A phenylalanine on a strand of the target, a DUF1579 domain-containing protein from Chitinophagaceae, offers an aromatic surface in a site that also includes helical and loop residues. The binder is an 80-residue minibinder. Every structure and every effect on binding described here is a computed prediction, not a measurement.

Target sequence: MKYFLFVVLLFPLLLSAQNNKRPRCADQPVYRQFDFWVGDWEVFAPNGQKAGTSKVERLLDSCVLLENWQSVSGSSGKSFNTFNGAKAKWQQYWVDNSGGVTEYLNGRFENGAMIMETEKIPLPDQSFRIMRMTFTPLSKDKVRQHGESSTDNGKNWKTDFDLEYRRTK

Starting binder: DDERDERDADELERAFRAGDDARITELAQRAPGAIYLLAYRLAKSNPEDYRAFLRVMLERTTDEDARMFLRINLASAESS

Predicted starting complex, target first:
């Protein structure tokens, strides 16, 4: 006598299709903050001597910048550079061909530069060192990499290296 | 070359301070590399000029790499 219409709603299928469009790192500005460093580079010391070459490449849809460093002295290294979304900070993991490891944390892009610092690194005399790198785009084809260290908890900084990257081609 | 980049950045700074929009637009098209060097100089010397420069240049720059740099730095500068 009376009929009740049961309508089955298939919303889960539509929601699943919409959820397949996650943003990739390449589409998010924060992951592009270090793009100025991408490329093939010859690298020079302040006196004009060549220090080495570097290739910096995007991996994983711009979620990673891979540094490939080769010095003129025969040493080499690689670094894995990421924006850590959970911390909202850039990080670098550096490894050299002698097994040296350096980890830069708290990386931030401000005032036209990428700035990263290590945690306190113990020295043999029981003091500590903090290292800081600052990458500054000086033009479309030049980047300054300024490396500094402090042994007084960031009150005073000494220059360890000051390099100019010059884009090839 | 390095000397040309410095000259282009100097000219861009003069155009920016004079409000010469036609000259700014011409330099942004011909010498987009000057944007980076002038941004670096202003960031070190005057935060208000830096922010104003980023806003002006974002409106007049078509080079996509330079536009990305400008958007990112403006967002950062506005948050401080």
């Amino acid at each position: 006598m009376k009929y009740f219409l049961f309508v089955v709603l298939l919303f889960p299928l539509l929601l699943s299709a919409q959820n397949n469009k996650r943003p990739r790192c390449a589409d998010q500005p924060v992951y592009r903050q270090f793009d100025f460093w991408v490329g093939d580079w010859e690298v020079f010391a302040p006196n004009g001597q060549k220090a080495g070459t570097s290739k910096v490449e995007r991996l994983l849809d711009s979620c990673v910048l891979l540094e490939n460093w080769q010095s003129v002295s025969g040493s080499s290294g690689k670094s894995f550079n990421t924006f850590n979304g959970a911390k909202a900070k850039w990080q670098q993991y550096w490894v050299d061909n002698s097994g040296g490891v350096t980890e830069y944390l708290n990386g931030r892009f401000e005032n036209g530069a990428m700035i990263m610092e290590t945690e306190k690194i113990p020295l043999p005399d029981q003091s500590f060192r903090i290292m800081r790198m600052t990458f500054t785009p000086l033009s479309k084809d030049k980047v300054r990499q300024h490396g500094e260290s402090s042994t007084d908890n960031g009150k005073n900084w000494k220059t360890d290296f000051d390099l100019e990257y010059r884009r090839t081609k | 070359d390095d000397e040309r980049d410095e000259r282009d950045a100097d000219e861009l700074e003069r155009a920016f301070r004079a409000g010469d929009d036609a000259r700014i637009t011409e330099l942004a098209q011909r010498a987009p590399g000057a944007i980076y060097l002038l941004a670096y100089r202003l960031a070190k010397s005057n935060p208000e000029d830096y922010r104003a420069f980023l806003r002006v240049m974002l409106e007049r720059t078509t080079d996509e790499d330079a536009r990305m740099f400008l958007r990112i730095n403006l967002a950062s500068a506005e948050s401080s």

That phenylalanine is F109. The binder's helix 5 lies against it and against the target's R32 and Q33, helix 3 runs along target residues 136 to 140, and helices 3 and 4 both meet the loop at N111.

## Mutant 1: Y50F

The binder's Y50, in helix 4, rests against the target's N111 and hydrogen-bonds to the backbone of G112. With Y50F, the modelled complex seems more loosely bound. No reliable pose emerges. Phenylalanine lacks the hydroxyl, so this starting arrangement may depend on the bond to G112.

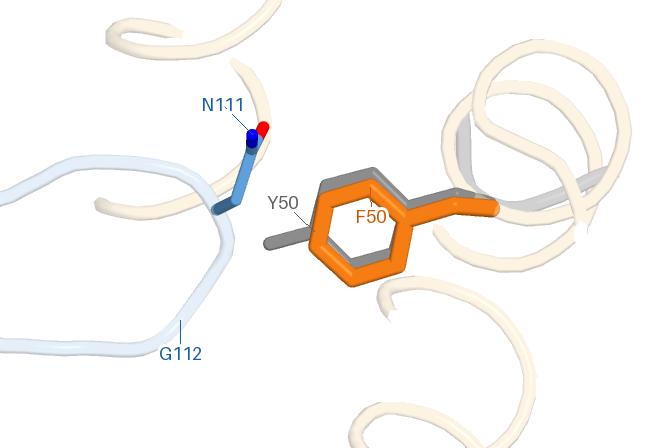
Y50F beside target N111 and G112, with the old side chain gray, the new one orange and target residues blue. Here and below, any dashes link polar atoms that lie close in one sampled model; the text goes by what most predictions agree on, which may be fewer bonds.

## Mutant 2: I72L

I72, in binder helix 5, lies against the target's R32, Q33 and F109. Of the starting design and the I72L mutant, the better predicted binder is the starting design. The mutant's placement is uncertain. Leucine is equally large but branches farther from the backbone, which suggests that shape matters here.

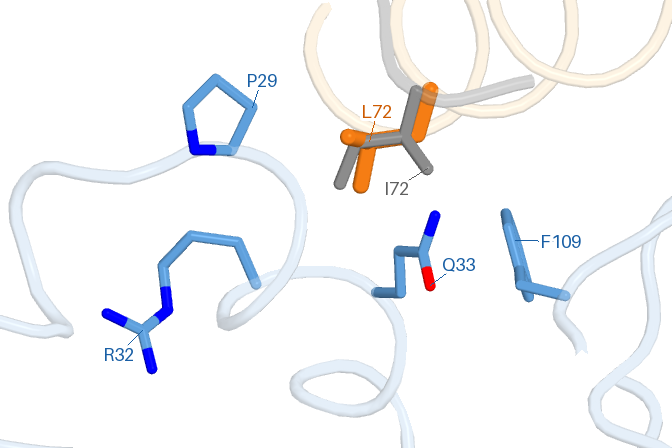
I72L with target P29, R32, Q33 and F109.

## Mutant 3: S76D

One turn along, the binder's S76 hydrogen-bonds to the backbone of target F109. The S76D mutant is predicted to bind less tightly than the starting design. It has no dependable pose. Aspartate cannot donate a hydrogen bond as serine does, and its charge may be costly so near the target's backbone.

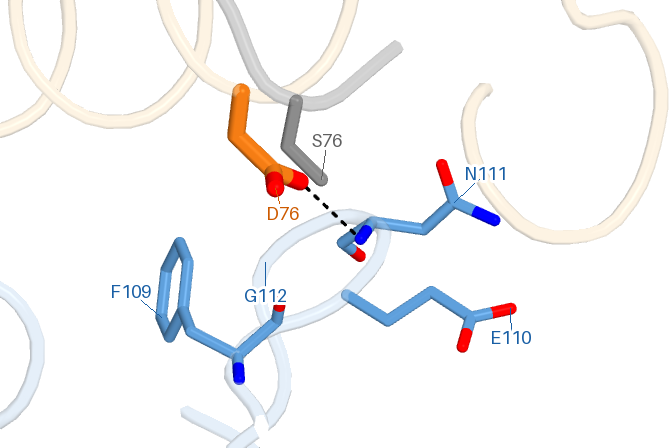
S76D with target F109, E110, N111 and G112.

## Mutant 4: L37I

L37, in binder helix 3, makes a backbone-to-backbone hydrogen bond with target L138. Swapping in L37I is expected to give a stronger binder, and the substitution is carried forward.

I37 now sits against the target's S139, and the pose shifts. The binder's S76 gains packing on F109, while Y36 leaves P137 and Y50 loses its bond to G112. Binder D2 also moves away from the like-charged target E164. The gain may come from this reseating as much as from isoleucine itself.

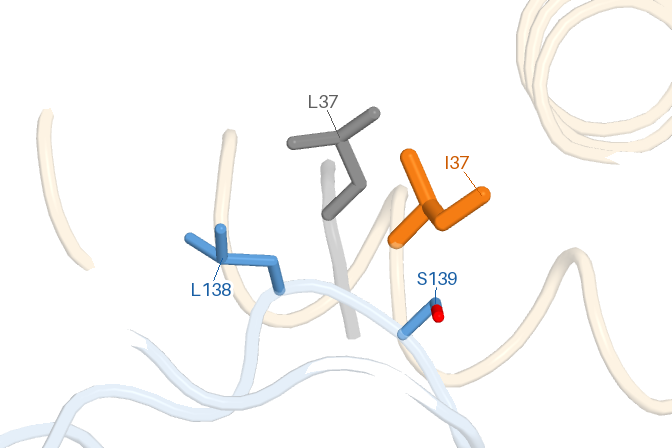
L37I with target L138 and S139.

## Mutant 5: A43F

A43, also in binder helix 3, touches the target's N111. The predicted grip of the A43F mutant loosens sharply relative to the best design so far. No convincing pose is found, probably because a phenyl ring needs more room than this loop allows.

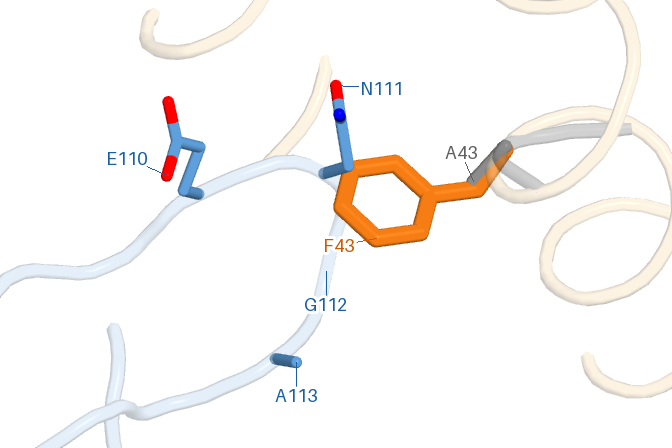
A43F overlaid on the earlier design's pose, with target E110, N111, G112 and A113.

## Mutant 6: I72A

The binder's I72 still contacts target R32, Q33 and F109. The I72A mutant's computed affinity probably sinks far below that of the best design so far. Its position on the target is unresolved. A lone methyl presumably leaves empty the space that isoleucine fills.

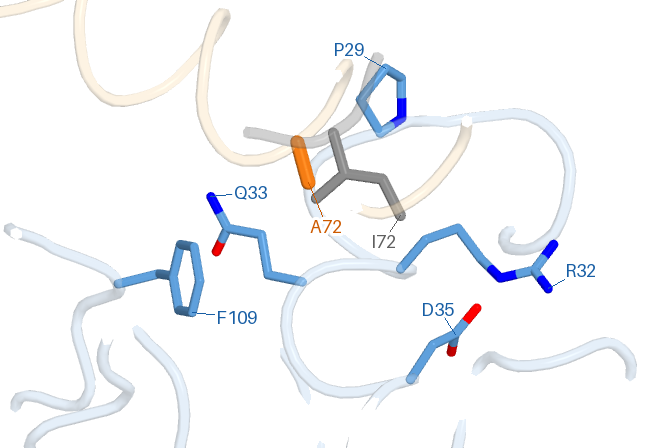
I72A with target P29, R32, Q33, D35 and F109.

## Mutant 7: S76F

The binder's S76 now nestles against target F109. With S76F, the predicted complex seems much more loosely bound. The mutant finds no clear seat. Two aromatic rings can pack well together, but this spot appears to need a small side chain.

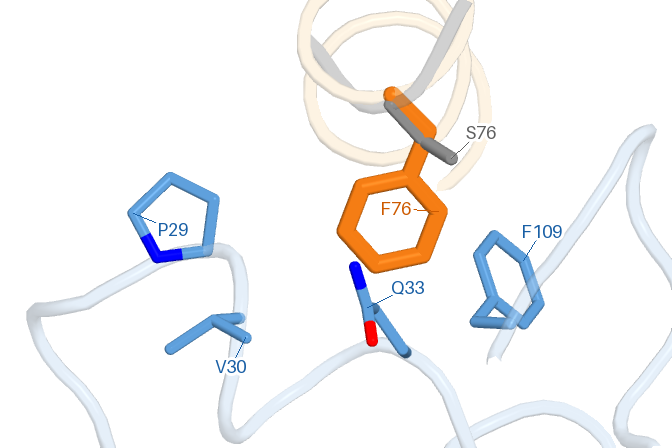
S76F overlaid on the earlier design's pose, with target P29, V30, Q33 and F109.

## Mutant 8: D5E and M68E

D5, in binder helix 1, has no lasting target contact, and M68, in helix 5, only grazes the target's R32. Between the best design so far and this double mutant, the better predicted binder is the mutant, by a wide margin. Both substitutions are kept.

E68 forms a salt bridge with R32, while E5 stays out of contact. The pose shifts again: binder A75 reaches target P29, A43 loses its packing on N111, and I72 lets go of Q33 and F109. Pairing a carboxylate with arginine is a plausible source of the gain, though neither substitution is tested alone.

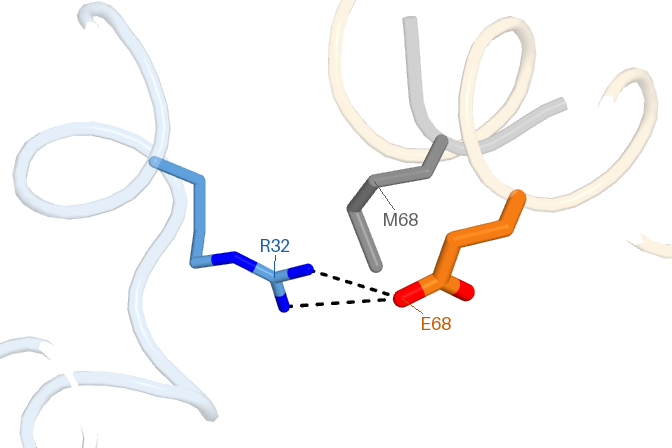
M68E with target R32.

## Mutant 9: Y50F and S80R

In the current pose, neither Y50 nor the binder's terminal S80 holds a steady target contact. The mutant with Y50F and S80R is predicted to bind less tightly than the best design so far.

F50 settles against the target's N111, as do binder A43 and P47, and S76 hydrogen-bonds to Q33. R80 makes no stable contact. These added contacts do not explain the loss, and the two substitutions cannot be judged separately.

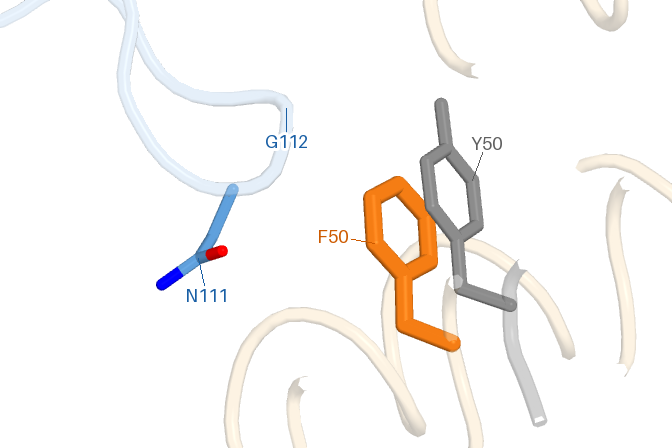
Y50F with target N111 and G112.

## Mutant 10: Y50F and N73S

The binder's N73, in helix 5, began against target F109 and G112, but like Y50 it now has no consistent partner. Swapping in Y50F and N73S is expected to leave a much weaker binder. No trustworthy pose results. The old contacts offer no explanation, and either substitution or both could be responsible.

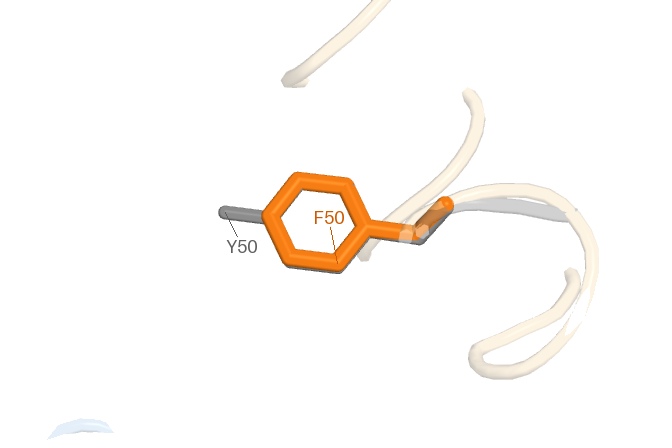
Y50F overlaid on the earlier design's pose, with no target residue near enough to be drawn.

## Mutant 11: I72L and S80R

Binder I72 now leans on the target's R32, and S80 remains free. With I72L and S80R, the modelled grip on the target loosens greatly. The pose is again uncertain. This agrees with the earlier result for leucine alone, although R80 may contribute.

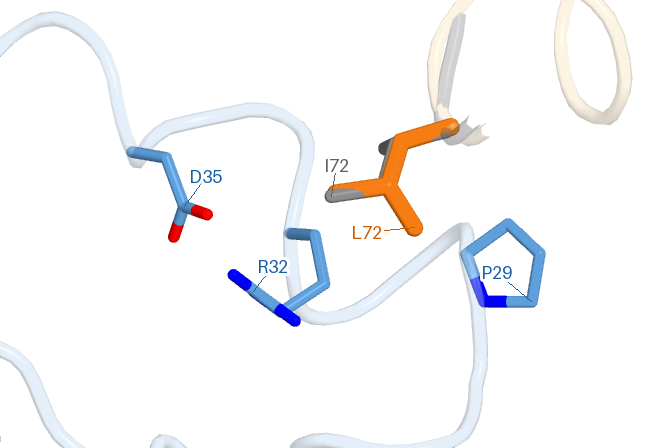
I72L overlaid on the earlier design's pose, with target P29, R32 and D35.

## Mutant 12: A43T

The binder's A43 now only brushes target N111 and G112. The A43T mutant's predicted affinity probably rises above that of the best design so far, and the substitution stays.

T43 packs against N111. Elsewhere, binder Y40 trades P137 and S139 for T136, I72 regains Q33, and N73 returns to F109. Threonine seems large enough to reach the loop without the crowding inferred for phenylalanine.

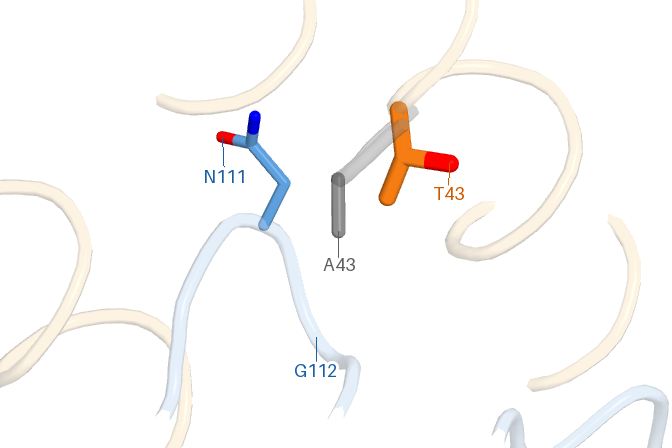
A43T with target N111 and G112.

## Mutant 13: I72L

In this threonine-bearing binder, I72 contacts target R32 and Q33. With I72L, the computed complex seems far more loosely bound. No pose can be assigned with confidence. The apparent preference for isoleucine's shape persists despite the changes around it.

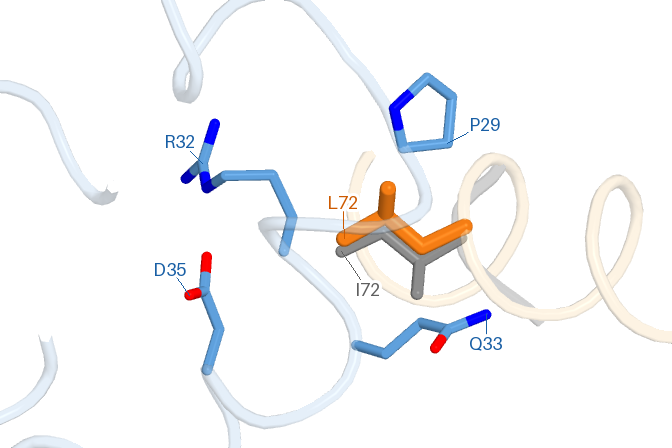
I72L overlaid on the earlier design's pose, with target P29, R32, Q33 and D35.

## Mutant 14: Y50F

The binder's Y50 now makes only glancing contact with target N111 and G112. Of the best design so far and the Y50F mutant, the better predicted binder is the mutant, which is carried forward.

F50 packs against N111, binder T43 gains a backbone hydrogen bond to N111, and S76 hydrogen-bonds to the backbone of F109. Unlike in the starting design, the tyrosine hydroxyl has no bond to lose, and removing it may let the ring sit closer. That was also true in mutants 9 and 10, so their second substitutions, or the absence of T43, may account for the difference.

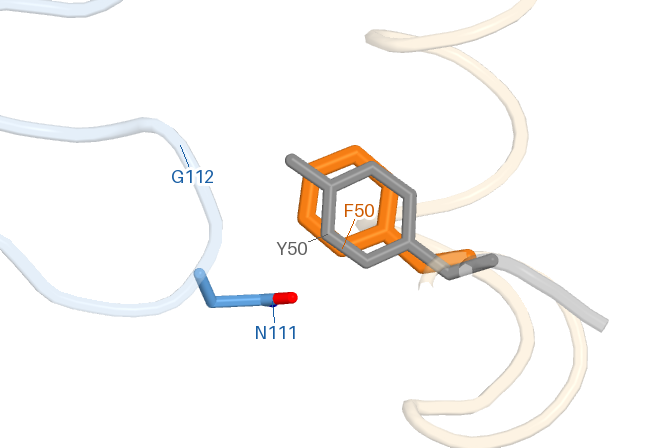
Y50F with target N111 and G112.

## Mutant 15: S76D

The binder's S76 both packs against target F109 and hydrogen-bonds to its backbone. The S76D mutant is predicted to bind far less tightly than the best design so far.

D76 still touches F109, but the hydrogen bond is gone, as is the one between binder T43 and target N111. Contact alone seems insufficient, and a small, neutral donor appears to suit this position better.

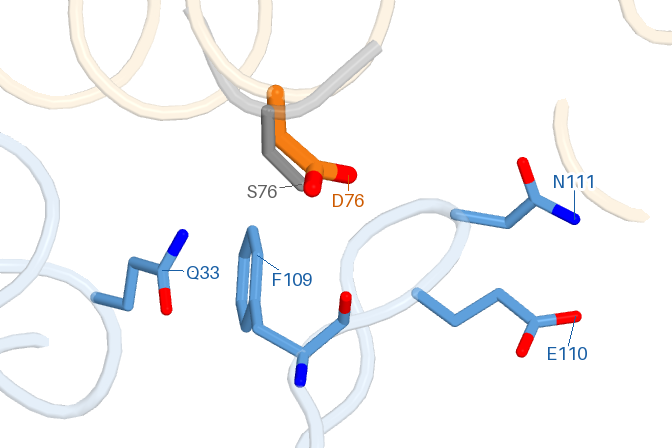
S76D with target Q33, F109, E110 and N111.

## What the predictions favor

The best design overall is mutant 14, which carries D5E, L37I, A43T, Y50F and M68E. It is predicted to bind far more tightly than the start, with a confidently modelled interface.

Final binder: DDEREERDADELERAFRAGDDARITELAQRAPGAIYILAYRLTKSNPEDFRAFLRVMLERTTDEDAREFLRINLASAESS

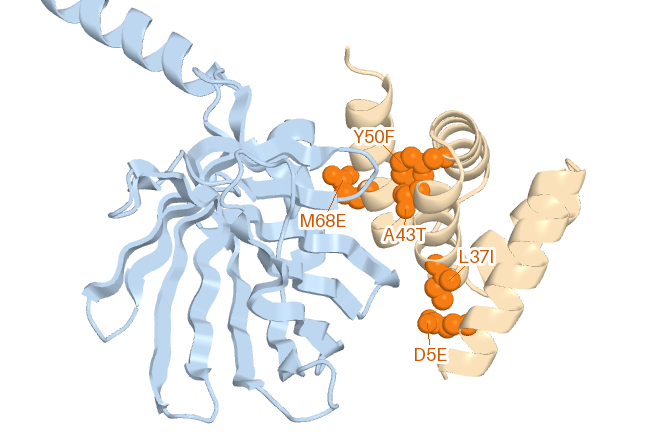
The final complex, with the target pale blue, the binder pale orange and side chains that differ from the start as orange spheres.

Along binder helix 5, the predictions favor glutamate at 68 to pair with the target's R32, isoleucine at 72 against R32 and Q33, and serine at 76 against F109 and its backbone. At the target's N111 loop they favor a compact threonine at 43 and, in that setting, phenylalanine at 50. Isoleucine is preferred to leucine at 37, beside target S139.

Other contacts in the final model are never tested alone. Binder D2 and D65 form salt bridges with target K142 and K140, Y36 and Y40 cover the stretch from T136 to K140, N73 touches F109, and A75 meets P29.

The predictions argue against leucine or alanine at 72, aspartate or phenylalanine at 76, and a bulky ring at 43. They also disfavor removing the hydroxyl at 50 while it is still bonded to the target's G112.